# Shaping a minibinder for the acetolactate synthase 2 small subunit

The target is the small, regulatory subunit of acetolactate synthase 2 from Gammaproteobacteria, an enzyme of branched-chain amino acid synthesis. Its site comprises a loop from Q11 to E14, a helix carrying L16, E17, L20, R21 and R24, and neighbouring strands that include I30, M33 and V35.

Target sequence: MKHTLFIVAKQRPEVLERLLRVTRHRGFSIINMQVHLNDEGLIEVNMQVQSARAVTLLSNQLDKLIDVTCCEVLNNANSAHCANE

The starting binder has 93 residues and faces this site with four strands of a β-sheet.

Starting sequence: MFELVEFEKIEYDEYGRGYARARFRKDENIVYIYALRDRGKVIFVIYTEINGEPTYEVELFPKSEIGAWFKEFSENAPPEVVEAVREFIEKFQ

The predicted pose of the binder on its target:
Amino acid sequence: MKHTLFIVAKQRPEVLERLLRVTRHRGFSIINMQVHLNDEGLIEVNMQVQSARAVTLLSNQLDKLIDVTCCEVLNNANSAHCANE
Amino acid sequence: MFELVEFEKIEYDEYGRGYARARFRKDENIVYIYALRDRGKVIFVIYTEINGEPTYEVELFPKSEIGAWFKEFSENAPPEVVEAVREFIEKFQ
């Protein structure tokens, strides 16, 4: 199954490395990834992943990482709540 | 020029994943690079901090295309950053 995650994180050199390592360690393949700096000085990550495992296993772990402020699984039609709030 | 001050590389795991990370420094400026190989694809994360201005670049492409990607990268990035990335690629492979 493919899922899209929206992640907001602090601007640190190692934060994306940490994100990627956890994602692969949990058995998720990364299909696509886009990163932008926002007006608040945070990084916004859109990451498409694929696995037979439940995506909440990944999103819960990513949400707990140091420097990660939000991690949300996007549905096809829904906008990210982190960016809207 | 930028000097390599930290480097780590991990060989292949059972999924063919390998990674490397490097930190380059020149005065207050930093180039930090992390690369992951995953199922024939490469993900590069390039963080720069030049005169206090940070940037992130994330590139995902097939492993066979790293040379073509670097050629295009070298045309669009500051020369000293290009040299750091080149040194990293030589060590990553």

Each step changes the template, meaning the best design so far, and is compared with it. All structures and binding effects are computed rather than measured, so they may be mistaken.

## Facing the target's loop and helix

Suppose someone claims that R23D+T55V makes a better binder than the starting template. Do you agree? The prediction disagrees: they are about equal. Binder R23, on strand 2, gives up a salt bridge to target E14, and position 55 loses a faint touch on target L37. Neither new residue holds a contact, so that salt bridge seems dispensable.

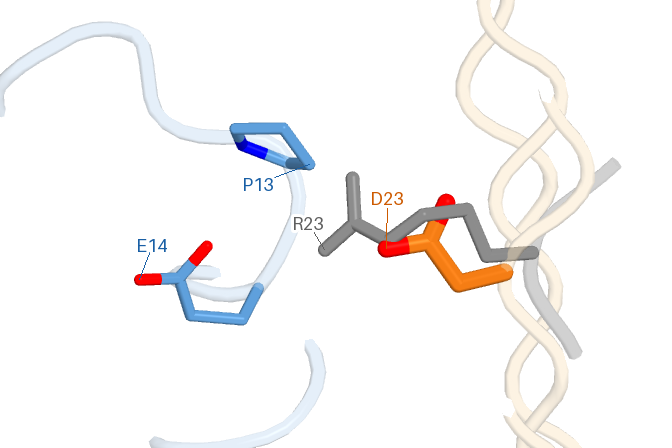
R23D near target P13 and E14, with the old side chain gray, the new one orange and target residues blue. In every panel, a dashed line is a polar contact in that particular model; only those that persist from model to model count as bonds in the text.

Which way does Y34D+L60V shift affinity? Sharply downward, in the prediction, and no reliable bound arrangement emerges. Binder Y34, on strand 3, lies across target E17, L20 and R21, while binder L60 only grazes the target's strand. The likelier culprit is aspartate, which removes a broad ring and brings negative charge near E17.

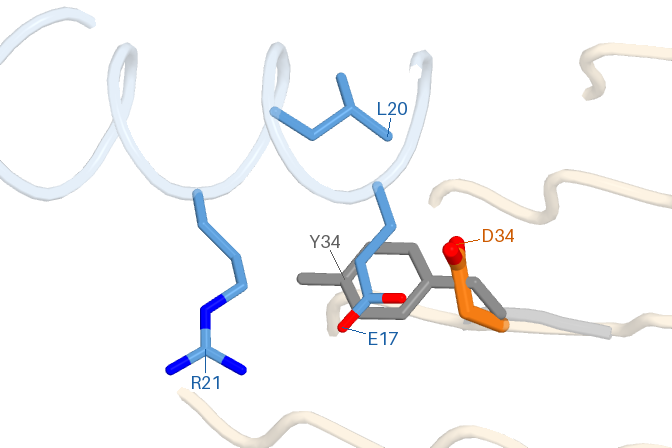
Y34D, overlaid on the template's pose, with target E17, L20 and R21.

Would Y47F+Y56W disrupt binding? No, it is predicted to enhance it. Binder F47 rests on target P13, as the tyrosine did. On strand 5, Y56 touched target L16 and I43 and hydrogen-bonded to the R12 backbone. W56 hydrogen-bonds to Q11 instead and covers target R12, P13, L16, V35 and I43. The larger ring plausibly buries more surface, though neither change is tested alone. Both enter the template.

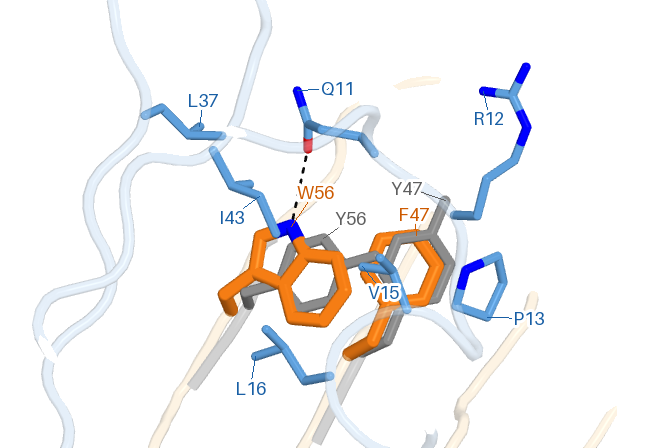
Y56W and Y47F among target Q11, R12, P13, L16 and I43.

Can Y12E+R23W+Y32F+E53K out-bind this new template? Yes, by a wide predicted margin. Binder W23 trades the salt bridge for packing on target P13 and E14. F32 keeps the tyrosine's contacts with that pair and lies against E17 instead of hydrogen-bonding to it. Positions 12 and 53 make no lasting contact before or after.

Two unchanged binder residues also gain salt bridges: R21 with target E14, and D38 with target R24. Aromatic cover over the proline may suit this loop, but the credit belongs to the set. All four changes are carried forward.

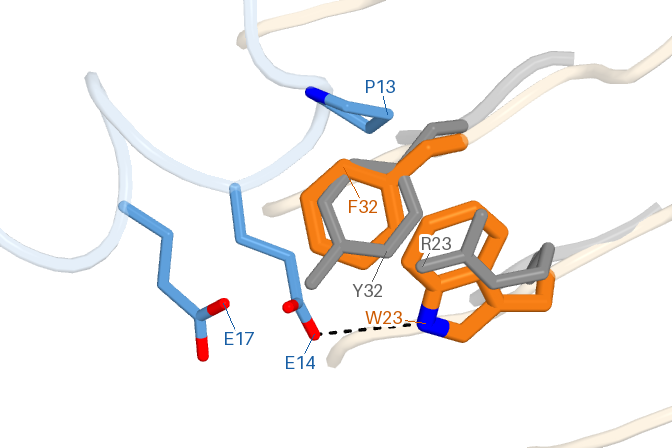
Y32F and R23W beside target P13, E14 and E17.

## The middle of the sheet

Now the claim is that R21H+F32R+Y34K+W56F improves on the template. Agree or disagree? Disagree; predicted binding is far worse, with no dependable placement. The binder loses the arginine that pairs with target E14 and E17, exchanges two packing rings for flexible cations, and shrinks W56. Positive charge near the glutamates apparently cannot make up for all that.

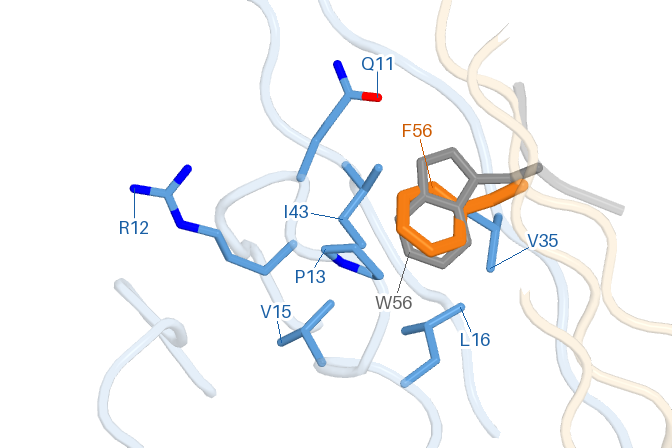
W56F, overlaid on the template's pose, near target Q11, P13, V15 and L16.

Where does W23Y+I43Q+V45D+W56I send affinity? Steeply down, by the calculation, and the complex becomes uncertain. On strand 4, binder I43 meets target L20 and I30, and binder V45 meets L16. Putting polar groups against these hydrocarbons probably costs hydration without repaying it, and both interface tryptophans shrink as well.

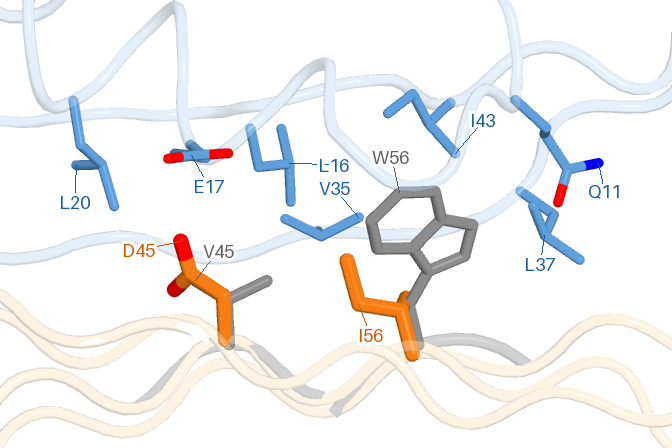
W56I and V45D, overlaid on the template's pose, near target Q11, L16, L20 and V35.

Would R21N+F32Q+P54Y+L60Y disturb binding? Yes, severely, in a prediction that cannot place the binder with confidence. Neutral amides replace the binder's salt-bridging R21 and the ring over target P13. Tyrosines add bulk where binder P54 met target Q11 and where L60 was hardly engaged. Any of these could contribute.

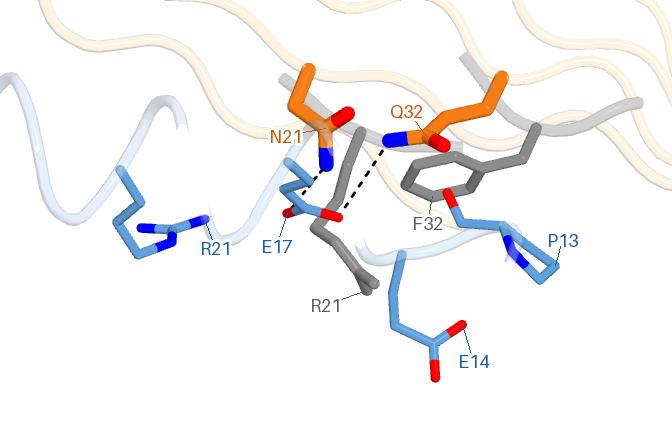
F32Q and R21N near target P13, E14, E17 and R21.

## The target's arginines and adjoining strands

Can L36E+L60I beat the template? No, the predictions tie, and the template stays. Binder position 36 switches from packing against target R24 to a salt bridge with it, and I60 settles on target N32. Meanwhile, binder D38 loses its own bridge to R24 and F32 leaves target E17. One acid may simply be standing in for another.

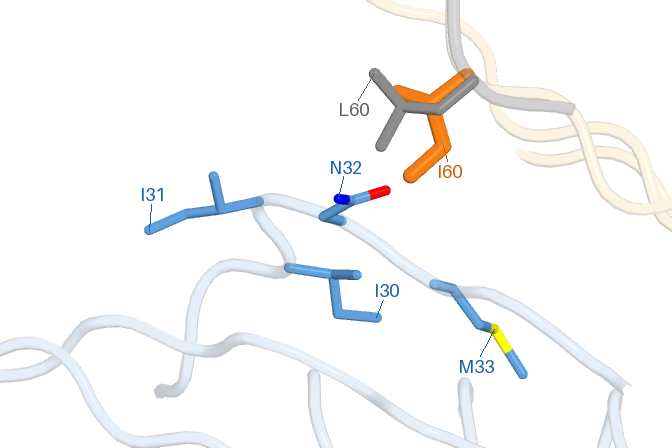
L60I beside target I30, I31, N32 and M33.

Is it fair to claim that R17Q+V58Y binds better? No, it is predicted to bind far worse. Binder Q17 still lies against target R24, without the arginine's like charge. Y58 keeps the valine's contacts with target M33 and V35, adding Q34 and a hydrogen bond to the V35 backbone. These apparent gains leave the drop unexplained.

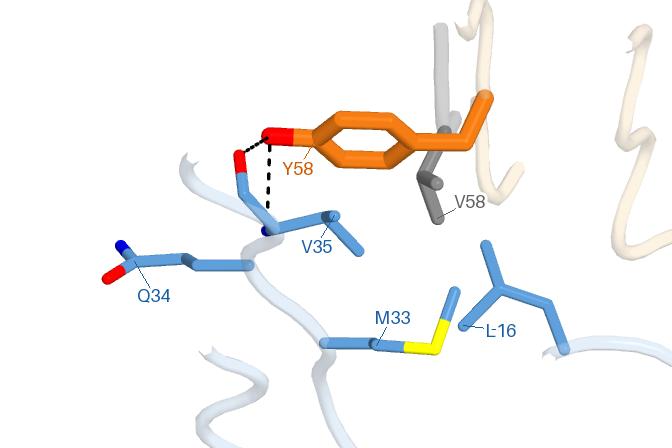
V58Y with target L16, M33, Q34 and V35.

In which direction does R21K+L36H move affinity? Downward; it likely drops. Binder H36 adds a contact with target L20 and a hydrogen bond to R24. However, binder K21 bridges only to target E17, where arginine reached E14 too, and F32 slips off E17. Arginine's wide, forked tip may be better at serving two acids.

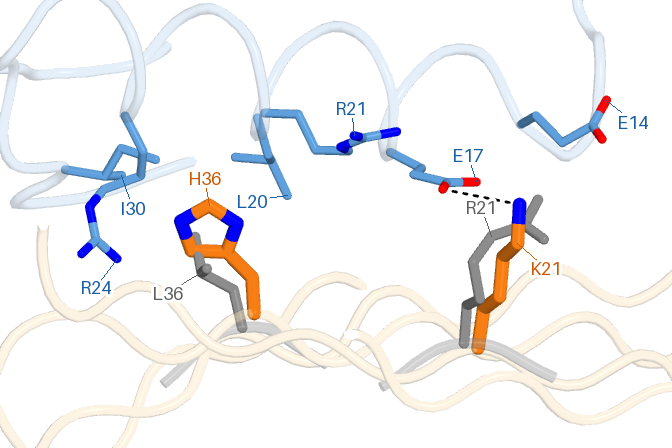
R21K and L36H among target E14, E17, L20 and R24.

Would R17T+Y19E+R21M+F32Q disrupt binding? Yes, the predicted loss is large. Binder T17 gains a hydrogen bond to target R24, E19 swaps the tyrosine's hydrogen bond for a salt bridge to target R21, and K41 reaches the target's I30 backbone. Yet binder M21 pairs with neither glutamate, and Q32 retains only target P13. The losses around E14 and E17 seem to outweigh the new bonds.

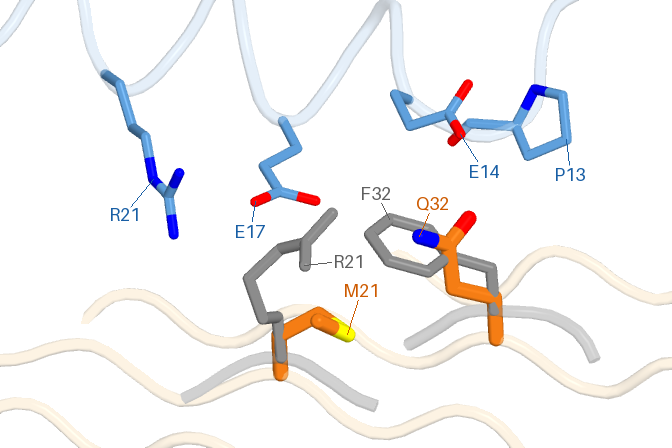
F32Q and R21M near target P13, E14, E17 and R21.

Can D38F+W69F outdo the template? No, it falls far short in the prediction. Binder F38 abandons the salt bridge to target R24 and merely brushes I30, with no replacement bridge appearing. Position 69, in the binder's helix, holds no target contact either way, but a smaller ring there might affect the fold.

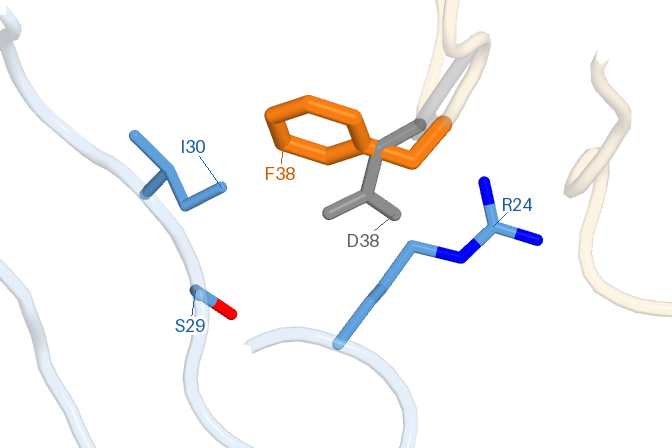
D38F near target R24, S29 and I30.

Would you accept that W23I+Y34R+L36E+R39N is the better binder? The model rejects this; it expects far weaker binding. Binder R34 and E36 form salt bridges with target E17 and R24, respectively. But R34 loses the ring's packing on target L20 and R21 and sits near the positive R24. Binder I23 no longer reaches the target's loop, N39 releases target S29, and binder Y19 and R21 lose contacts too. Added charge pairs appear a poor exchange for this much fit.

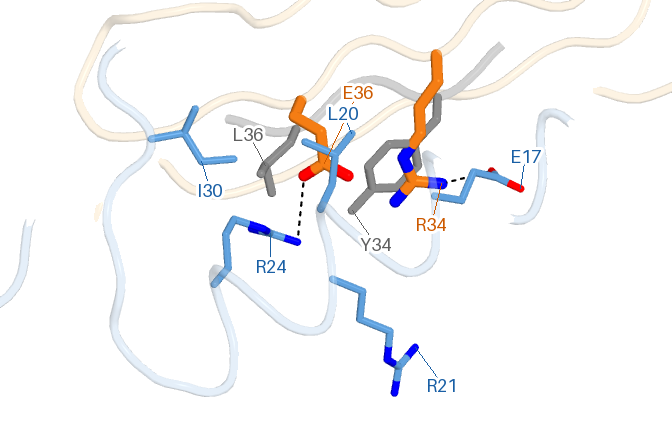
Y34R and L36E among target E17, L20, R21 and R24.

What does Y19Q+L36Y+V45M+L60M do to affinity? It likely lowers it a great deal. Binder Q19 loses the tyrosine's hydrogen bond and packing on target R21. The binder gains elsewhere: Y36 adds target I30, M60 meets I31 and N32, and D13 bridges to R24, while M45 keeps L16. Still, binder R21 and F32 both stop packing on target E17, so the bulkier residues may be shifting the fit.

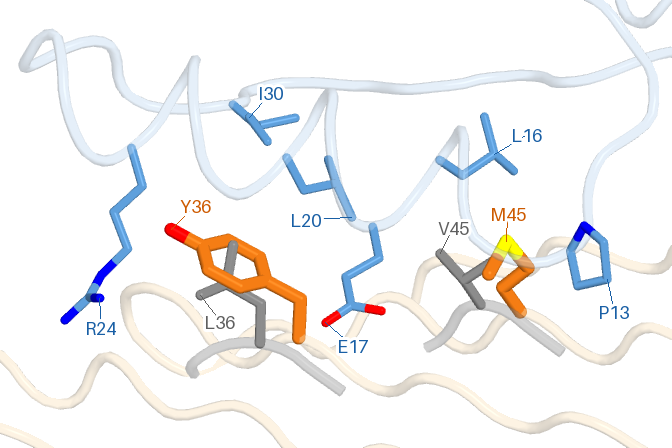
L36Y and V45M near target L16, L20, R24 and I30.

Does R17H+Y19F+D38S+R39N impair binding? Yes, it is predicted to weaken. Binder H17 gains a hydrogen bond to target R24. Against that, F19 stays on target R21 but lacks the hydrogen-bonding hydroxyl, S38 loses the R24 salt bridge, and N39 loses target S29. These polar links probably matter collectively.

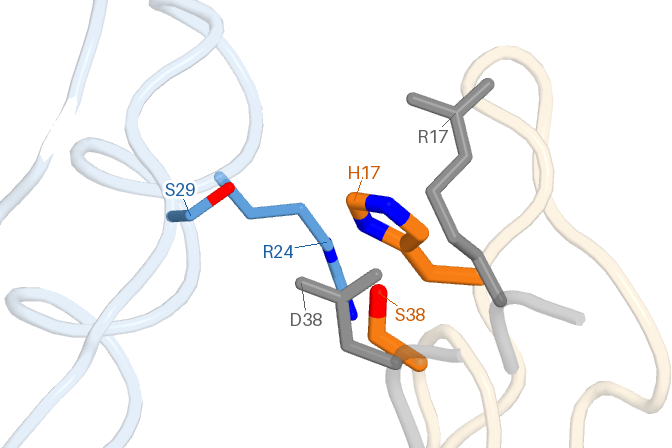
R17H and D38S near target R24 and S29.

## Across the whole binding face

Can R17L+Y19M+V45Q+W56F out-bind the template? No, its predicted binding is far weaker. Binder L17 stays on target R24, but M19 leaves target R21, and Q45 sets a polar amide against L16. F56 keeps target Q11, L16 and I43, while losing R12, P13, V15 and the hydrogen bond. Phenylalanine looks too small to do tryptophan's job, though it shares the blame.

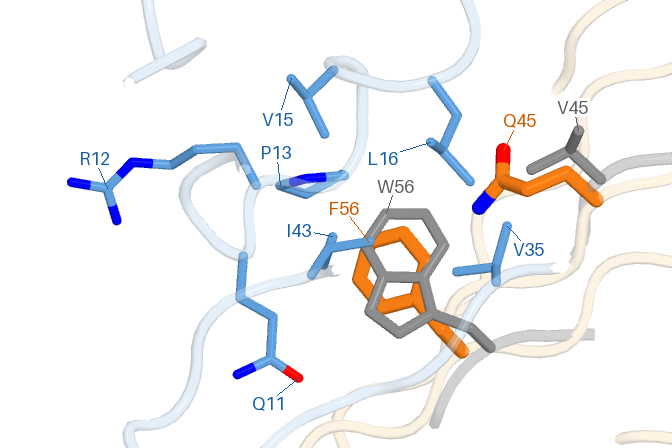
W56F and V45Q among target Q11, R12, P13, V15 and L16.

Take the claim that W23F+L36I+D38N+R39E is an improvement. Does it hold? No, the computed binding is far worse. Binder F23, although aromatic, loses target P13 and E14. I36 preserves the contact with target R24, but neutral N38 cannot keep the salt bridge, and E39 drops the hydrogen bond to S29. Even similar-looking residues can apparently lack the needed reach or charge.

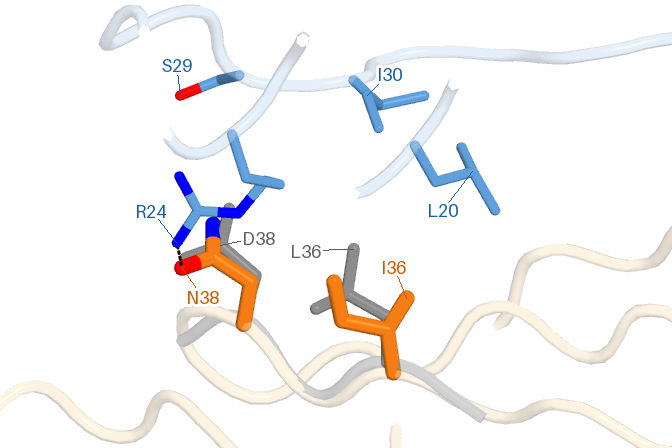
L36I and D38N near target L20, R24, S29 and I30.

Which way does E11D+R17A+L60I+G67P push affinity? Neither way; it is likely unchanged, and the template stays. Binder A17 sheds both the like charge and most of the contact with target R24, which may cancel. Binder I60 again meets target N32, Y15 picks up target H25, and positions 11 and 67 remain unengaged. The binder's R17 seems inessential.

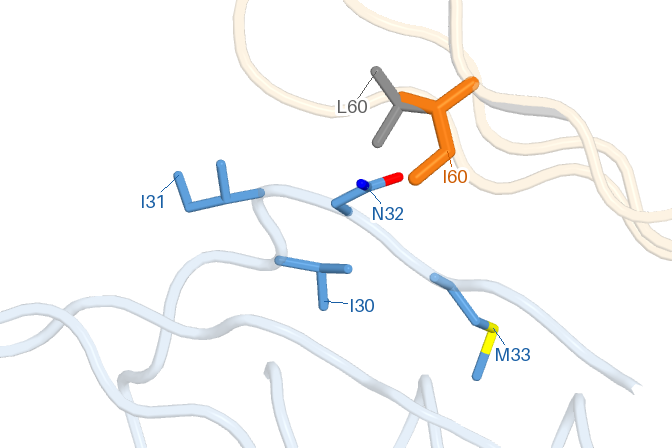
L60I next to target I30, I31, N32 and M33.

Would Y34R+D38T+F47A+P54L disrupt binding? Yes, heavily, and the predicted complex is unreliable. The binder gives up its rings on the target's helix and P13, the acid paired with R24, and the proline against Q11. Losing support in so many places plausibly leaves no well-defined fit.

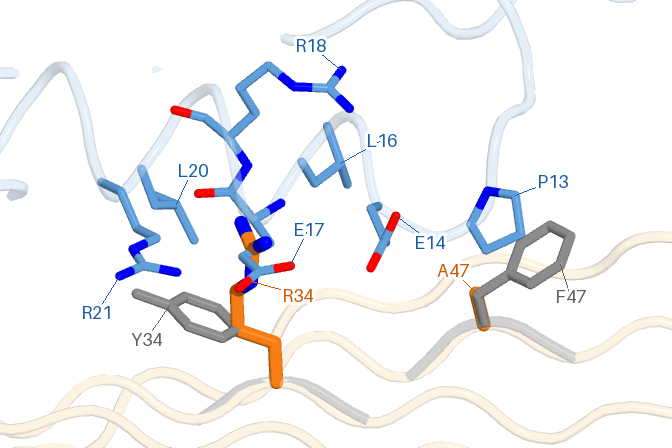
Y34R and F47A, overlaid on the template's pose, near target P13, E17, L20 and R21.

## What this target asks of a binder

The best design is the template from the fourth step, carrying Y12E+R23W+Y32F+Y47F+E53K+Y56W. It is predicted to bind far better than the start, with a confidently modelled interface.

Final sequence: MFELVEFEKIEEDEYGRGYARAWFRKDENIVFIYALRDRGKVIFVIFTEINGKPTWEVELFPKSEIGAWFKEFSENAPPEVVEAVREFIEKFQ

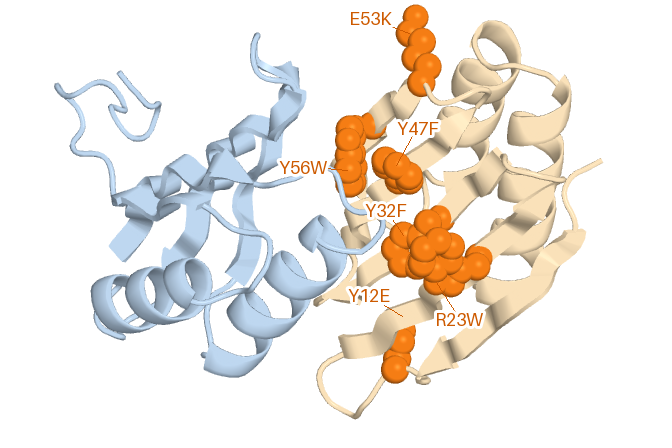
The final complex, with the target pale blue, the binder pale orange and side chains that differ from the start as orange spheres.

Because changes always come in groups, advice on single positions is inference. The predictions favor aromatic cover around target P13, supplied by binder W23, F32, F47 and W56, with the last also reaching L16 and hydrogen-bonding to Q11. They favor binder Y34 across the target's helix and Y19 against target R21. Compact nonpolar residues at binder 43, 45 and 58 suit target L20, L16 and V35.

For charge, they favor arginine at binder 21, facing target E14 and E17, and an acid facing target R24, either D38 or apparently E36. Binder 17 tolerates alanine and 60 tolerates isoleucine. The predictions disfavor shrinking the final design's interface tryptophans, placing polar groups against the target's leucines, and giving up well-seated rings for extra salt bridges.